# A nanobody against a Clostridium perfringens sensor histidine kinase

The target was a sensor histidine kinase from Clostridium perfringens, possibly a single domain of it. Its site was a largely acidic surface of helices, strands and loops.

Target sequence: MAGASHELKTPIGIISGYAEGIKDGIVDHKDQGVYLDIIIDEAEKMNKLVMDMLELSKLEAGKIDLHIIDFSLTELTEEVLVKNSVDINKNNLTVIKNYSPTSDLYVQGDDFKIEQVLTNFVTNAIKYSEPNNQIIIDIKPVEEDKIYFSIENTGAHIPDSDINKIWTQFYRGDTSRNRGSRSTGLGLSIVKNLLQAHESEFGVMNTENGVKFYFTLKKSKEIDEVEEI

Starting nanobody (VHH): QVQLVESGGGLVQAGASLRLSCAASGSVPFVLANVHGWYRQAPGKQRELVAAIRKGRRNRNYADSVKGRFTISRDRAKNMVYLQMNSLKPEDTAVYYCNFEYDYEGEYRESWGQGTQVTVSS

Co-folded model of the target and the binder:
């Protein structure tokens, strides 16, 4: 509650300041479009924050029913990577895939909600990787009945004092001022709740070269490719 | 966009098998297709869904008339969708079309091939 109010005050202040600049005639006519774009961008950030707060509230209250199906975790991962390819390429990041992109590994889960988890992990890996570095993804069977997913970016470690804090609401571990950042500080708390709802084993760890996020999902018991003959 | 080219049709006797192929190409990646489908249209009839693969799903959907005889499959490495047709019957005679359904710039889109004729003689 208090954290949400605090996080909303900043975009409100920016919107008010830029709107007053236009209203008071301080801004040259040719620059008004830039000011309006800033206002629109801040309004979009507020909307995302409100939507994330609503989702998190429902998750914490236990009001989200998962729609569990069998789906291909490898195919869903490839879809998420393709959707983020512009940002991956802008940062000249290399994605190393320790799985077959064209083979399927089927899991039980809510594919829409797991897409949210994957998108969060992929966008975080892009955001926290320095340009020209690599992102390493593993997808593999473990413990006869589970599929393991991990994503590792190459870069700075998470301070030991922050390892447990990254899952909390409004956490921002980067002291670089969130210029241009689209993060609401709610993404990992939403991920935590979604993975808990799936009864997933998940976490974060520092690796030799960076940071790894991981989770498991139950392996589908059905055979690959249903034969209808 | 997506271009689709069907192949594998022909004239066969009842009880025979055919395998239809659909090659996908274009600017929209194969993995982004929401549905891969095979449809057919017999003379004087409406086009009907025969079989479908939904993105990410293991289960396949079939029309009741072909269930147990036809199998839809795909090869994501080759951007190919297949329809294996076994125990063909004269009522399976139709032009067969492959179809991709996808989202492009927030809008629902479909792409269709030109079709391949399947004729089953008794």

Residues are numbered sequentially along each chain, without an antibody scheme. All structures, and all judgments of whether binding rose, fell or held, were computed rather than measured.

In the starting model, the binder's CDR1 lay along the target helix bearing Glu79 and Val82. CDR2 reached from that helix to target Ile69 and Tyr106, while framework Arg74 and Arg76 paired with target Glu75 and Asp104, respectively. Each round made substitutions in the incumbent, the best binder so far.

## CDR1 and the CDR2 contacts on the target strands

Round 1: with Val31→Arg/Arg58→Ser applied, predicted binding was greatly reduced. Val31 had rested against target Glu78, Glu79 and Val82, while Arg58 had lain on target Tyr106 and hydrogen-bonded to Ser220 and the Glu222 backbone. The variant could not be placed reliably, and neither substitution could be blamed alone.

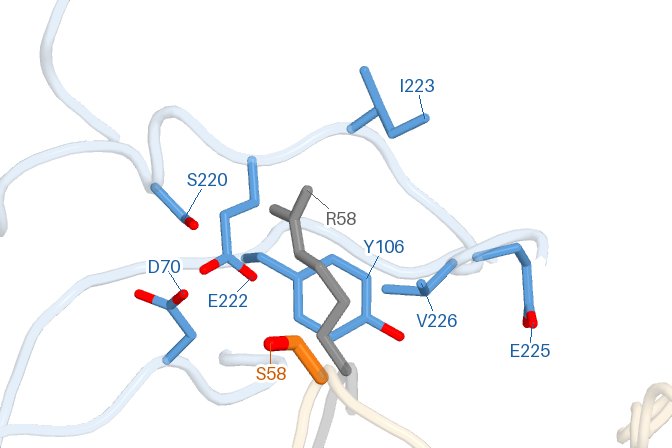
Arg58→Ser, overlaid on the earlier pose, with the old side chain gray, the new one orange, and target residues including Tyr106, Ser220 and Glu222 blue. In every panel, a dashed line is a polar contact in that particular model; only those that persist from model to model count as bonds in the text.

Round 2: think of Arg58→Ile as a downgrade to modelled binding. Isoleucine settled against target Asp70, Tyr106 and Ile223, but its hydrocarbon side chain could not replace the arginine's hydrogen bonds, which may explain the cost.

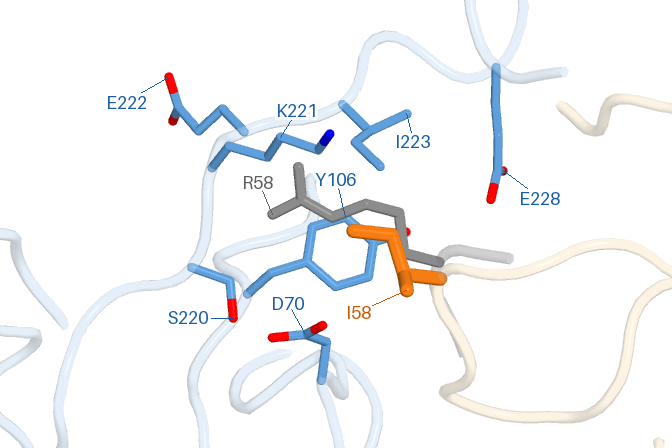
Arg58→Ile beside target Asp70, Tyr106, Ser220, Glu222 and Ile223.

Round 3: with Leu32→Phe/Arg58→Tyr, the binder was predicted to hold the target far less tightly. Leu32 had fitted against target Glu79, Val82 and Lys83, and Arg58 against Tyr106 and Glu222. Either ring might have fitted poorly, but no dependable complex emerged to show which.

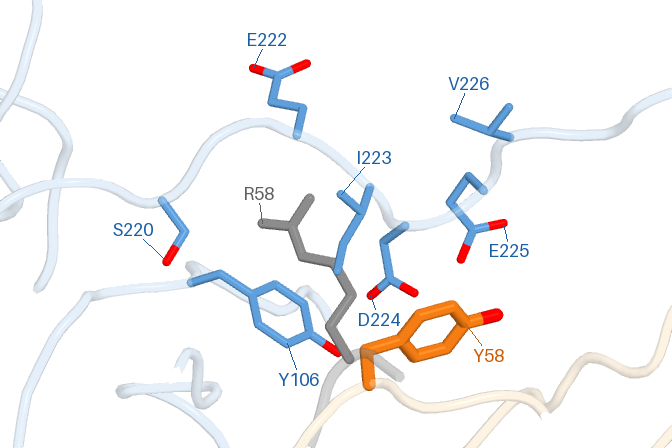
Arg58→Tyr near target Tyr106, Ser220 and Glu222.

Round 4: with Arg57→Phe applied, computed binding fell sharply. Arg57 had leaned on target Ile69, seemingly a suitable partner for phenylalanine, yet the variant's placement was uncertain. The lost charge or flexibility may have mattered. The starting design remained the incumbent.

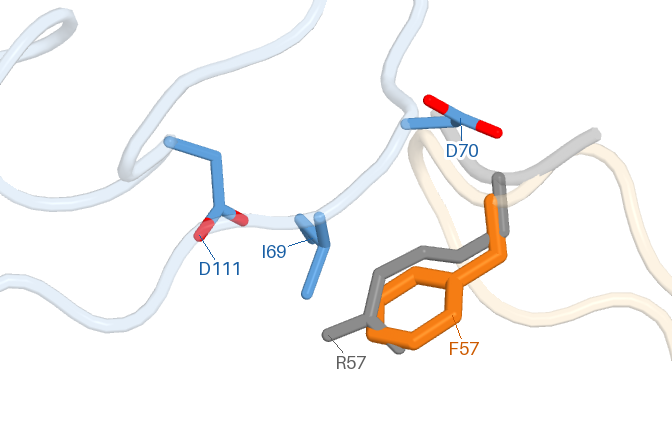
Arg57→Phe beside target Ile69, Asp70 and Asp111.

Round 5: Ala33→Ile/Arg58→Ile amounted to a predicted upgrade, and the pair was carried forward. Ile58 gave up the arginine's hydrogen bonds and lay against target Asp70, Tyr106 and Glu222. Since Arg58→Ile alone had been unfavorable, the gain apparently depended on Ile33. Neither alanine nor isoleucine there touched the target consistently, so the contacts left the gain unexplained; an effect on the shape of CDR1 was one possibility.

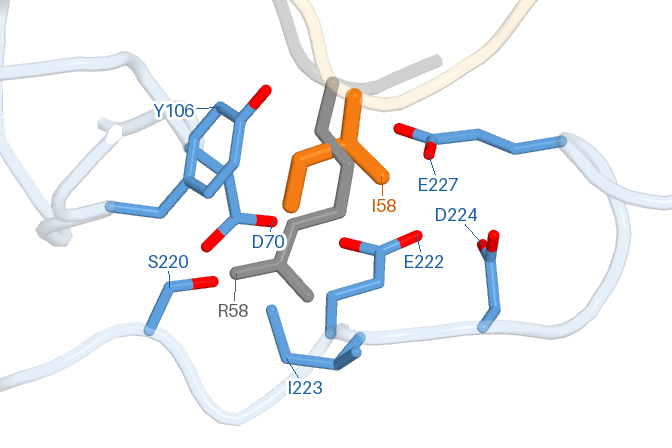
Arg58→Ile among target Asp70, Tyr106, Glu222 and Ile223.

## CDR2 and the surrounding acidic residues

Round 6: with Lys55→Arg, the binder appeared in the model to bind less tightly than the incumbent. Like the lysine, arginine contacted target Glu75 and formed a salt bridge with Glu79. It also brought its charge close to target Lys83, and that repulsion may have outweighed its added packing against Glu79.

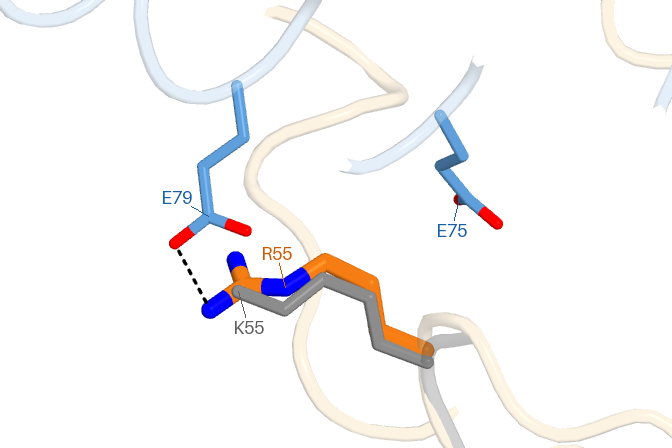
Lys55→Arg facing target Glu75 and Glu79.

Round 7: with Arg57→His applied, expected binding was much weaker. In this incumbent, Arg57 both touched target Ile69 and formed a salt bridge with Asp111. Histidine, shorter and mostly uncharged, kept only the Ile69 contact. A new backbone hydrogen bond between binder Ile58 and target Asp70 apparently did not compensate.

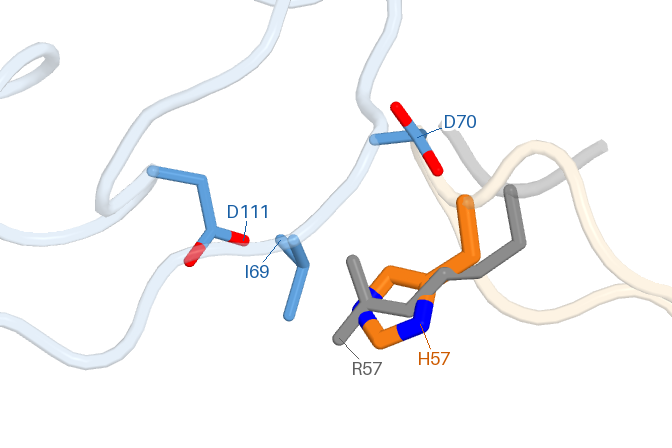
Arg57→His near target Ile69, Asp70 and Asp111.

Round 8: think of Gly56→Ser/Asn59→Arg as a step down in predicted binding. Ser56 kept the glycine's backbone hydrogen bond with target Ser72 but lost the one to Glu75. Arg59 formed a salt bridge with target Glu225, whereas asparagine had only grazed Glu222 and Asp224. The lost bond was a plausible cause, although the substitutions were not tested separately.

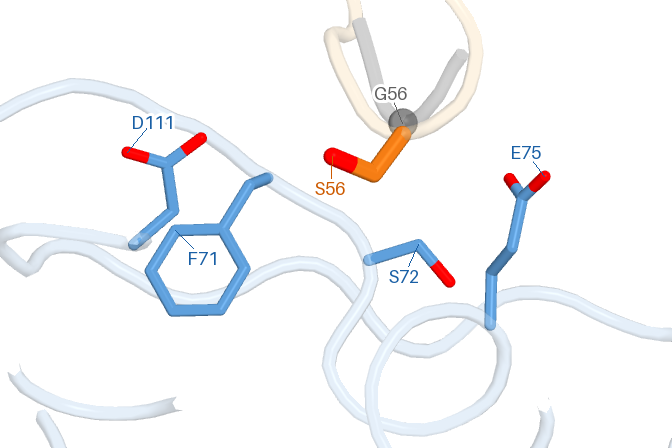
Gly56→Ser beside target Phe71, Ser72, Glu75 and Asp111.

Round 9: with Arg57→Tyr/Arg60→Asn, the binder was computed to bind far less tightly. No trustworthy pose was found. Arg60 had merely brushed target Val226, whereas Arg57 had engaged Ile69 and Asp111. The earlier single substitutions cast suspicion on position 57 without clearing position 60.

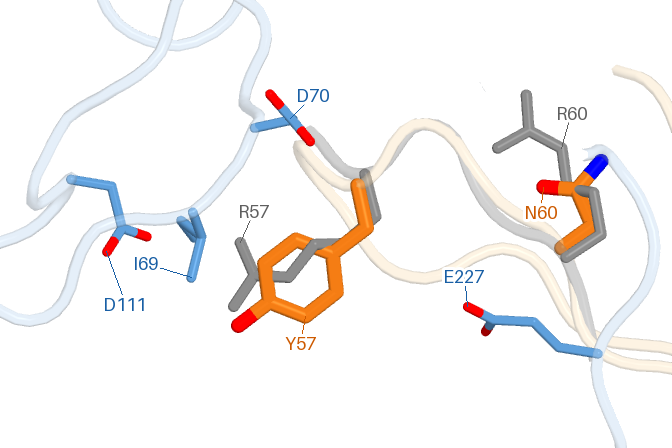
Arg57→Tyr/Arg60→Asn with target Ile69, Asp70, Asp111 and Glu227.

Round 10: with Gly56→Arg applied, predicted binding was enhanced, and the variant became the incumbent. The backbone hydrogen bonds to target Ser72 and Glu75 both survived. Where glycine had offered no side chain, arginine stretched across target Leu76 and Asp111 and formed salt bridges with Glu79, Asp111 and Glu115. Its long stem and broad, positively charged tip seemed to suit this acidic cluster well enough to offset the nearby charge of target Lys83.

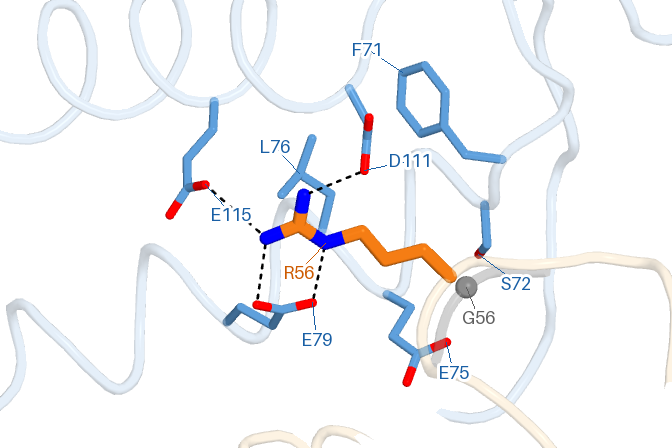
Gly56→Arg among target Ser72, Glu75, Leu76, Glu79, Asp111 and Glu115.

## The contacts at target Val82 and Tyr106

Round 11: Pro29→Ala counted as roughly neutral for modelled binding and was not retained. Proline had rested on target Val82, which the smaller alanine scarcely reached, and binder Arg76 lost a hydrogen bond to the target's Thr102 backbone. Neither contact seemed to contribute much.

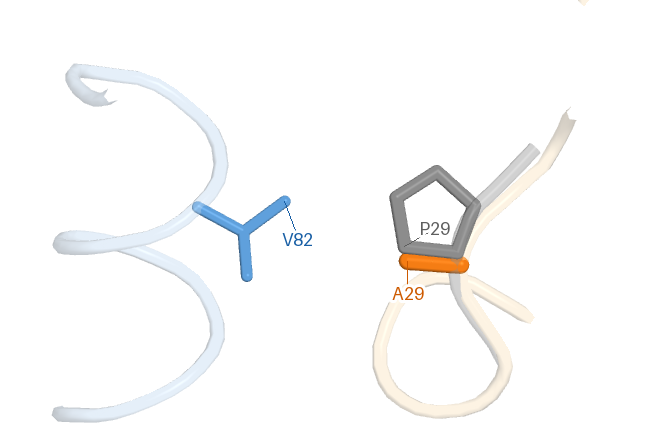
Pro29→Ala opposite target Val82.

Round 12: with Ile58→Leu, the binder was predicted to bind about as tightly, and the incumbent kept Ile58. Isoleucine had contacted target Tyr106 and Ile223; leucine met Asp70, Tyr106 and Glu222 and made a backbone hydrogen bond with Asp70. Meanwhile, binder Lys55 came near target Lys83, and Arg76 again lost its bond to target Thr102. These shifts may have roughly cancelled.

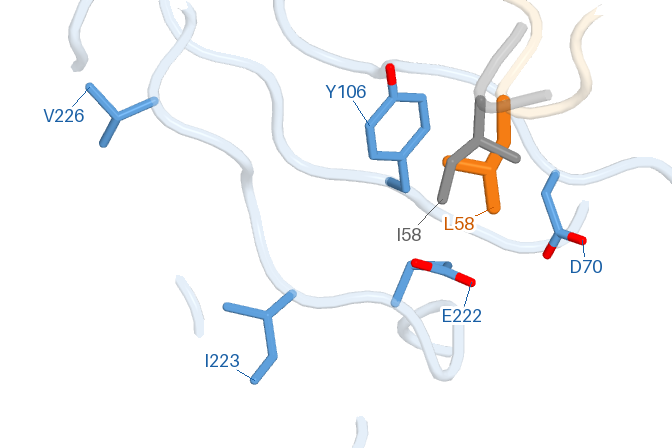
Ile58→Leu beside target Asp70, Tyr106, Glu222 and Ile223.

## The surface around target Leu76 and Asp111

Round 13: with Arg56→Trp applied, computed binding was reduced. Tryptophan covered target Phe71, Glu75, Leu76, Glu79 and Asp111 and hydrogen-bonded to Asp111, but the arginine's salt bridges and backbone bond to Glu75 disappeared. Binder Pro29, Lys55 and Arg76 also lost contacts, though Ile58 gained a backbone bond with target Asp70. Broad aromatic packing seemed an incomplete replacement for charge pairing.

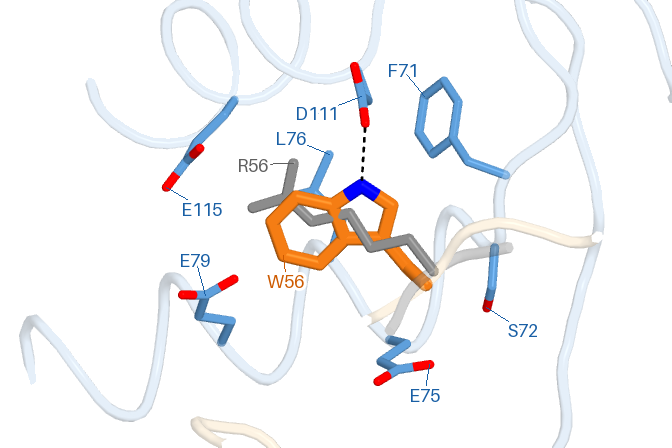
Arg56→Trp among target Phe71, Glu75, Leu76, Glu79, Asp111 and Glu115.

Round 14: think of Arg56→Ile as a large downgrade to predicted binding. Isoleucine preserved both backbone hydrogen bonds and touched target Phe71, Glu75, Leu76 and Asp111, but made no salt bridges. Binder Leu32 and Lys55 also ceased to pack against target Glu79. A short, nonpolar side chain probably left the acidic cluster without a partner, whereas tryptophan had at least offered a hydrogen bond.

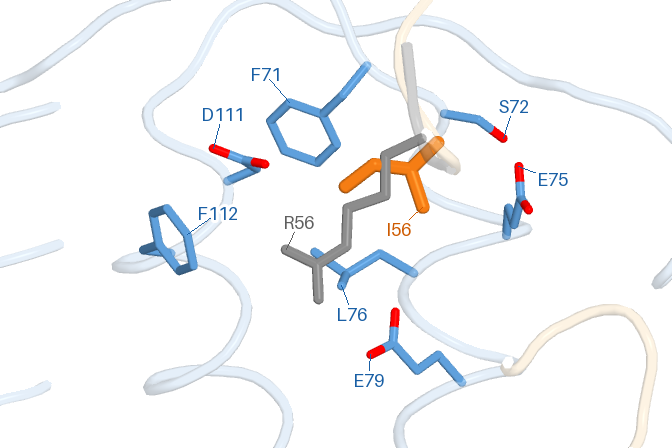
Arg56→Ile among target Phe71, Ser72, Glu75, Leu76, Glu79 and Asp111.

## The interface as a whole

The best design was the incumbent from round 10, carrying Ala33→Ile/Gly56→Arg/Arg58→Ile. It was predicted to bind far better than the starting nanobody, and its interface was modelled with confidence.

Final nanobody: QVQLVESGGGLVQAGASLRLSCAASGSVPFVLINVHGWYRQAPGKQRELVAAIRKRRINRNYADSVKGRFTISRDRAKNMVYLQMNSLKPEDTAVYYCNFEYDYEGEYRESWGQGTQVTVSS

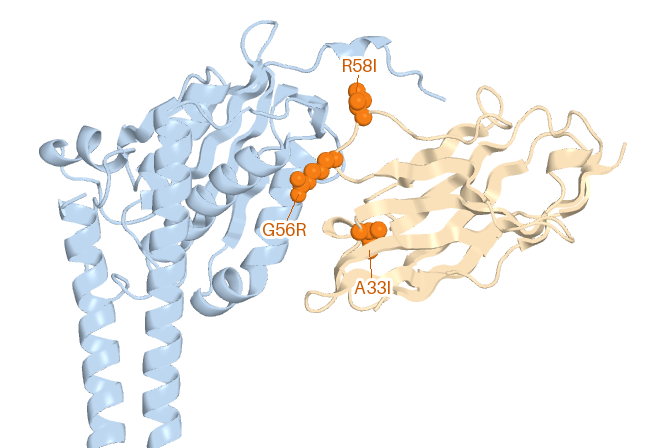
The final complex, with the target pale blue, the binder pale orange, and the substituted Ile33, Arg56 and Ile58 side chains as orange spheres.

The predictions favored precisely placed positive charge in CDR2. Binder position 56 did best with arginine, reaching target Glu79, Asp111 and Glu115 while its backbone held Ser72 and Glu75. Position 57 also favored arginine, against target Ile69, although its salt bridge to Asp111 was absent from the final model. Position 55 preferred lysine to arginine beside target Glu79. With isoleucine at binder position 33, position 58 accepted either isoleucine or leucine against target Tyr106.

Binder Val31 and Leu32 supplied aliphatic packing around target Val82, and framework Arg74 and Arg76 supplied further salt bridges, though none was tested alone. Position 29 tolerated alanine. The predictions argued against ring side chains at 57, against exchanging the charge at 56 for hydrophobic bulk, and against assuming that an acidic target welcomes arginine at every position.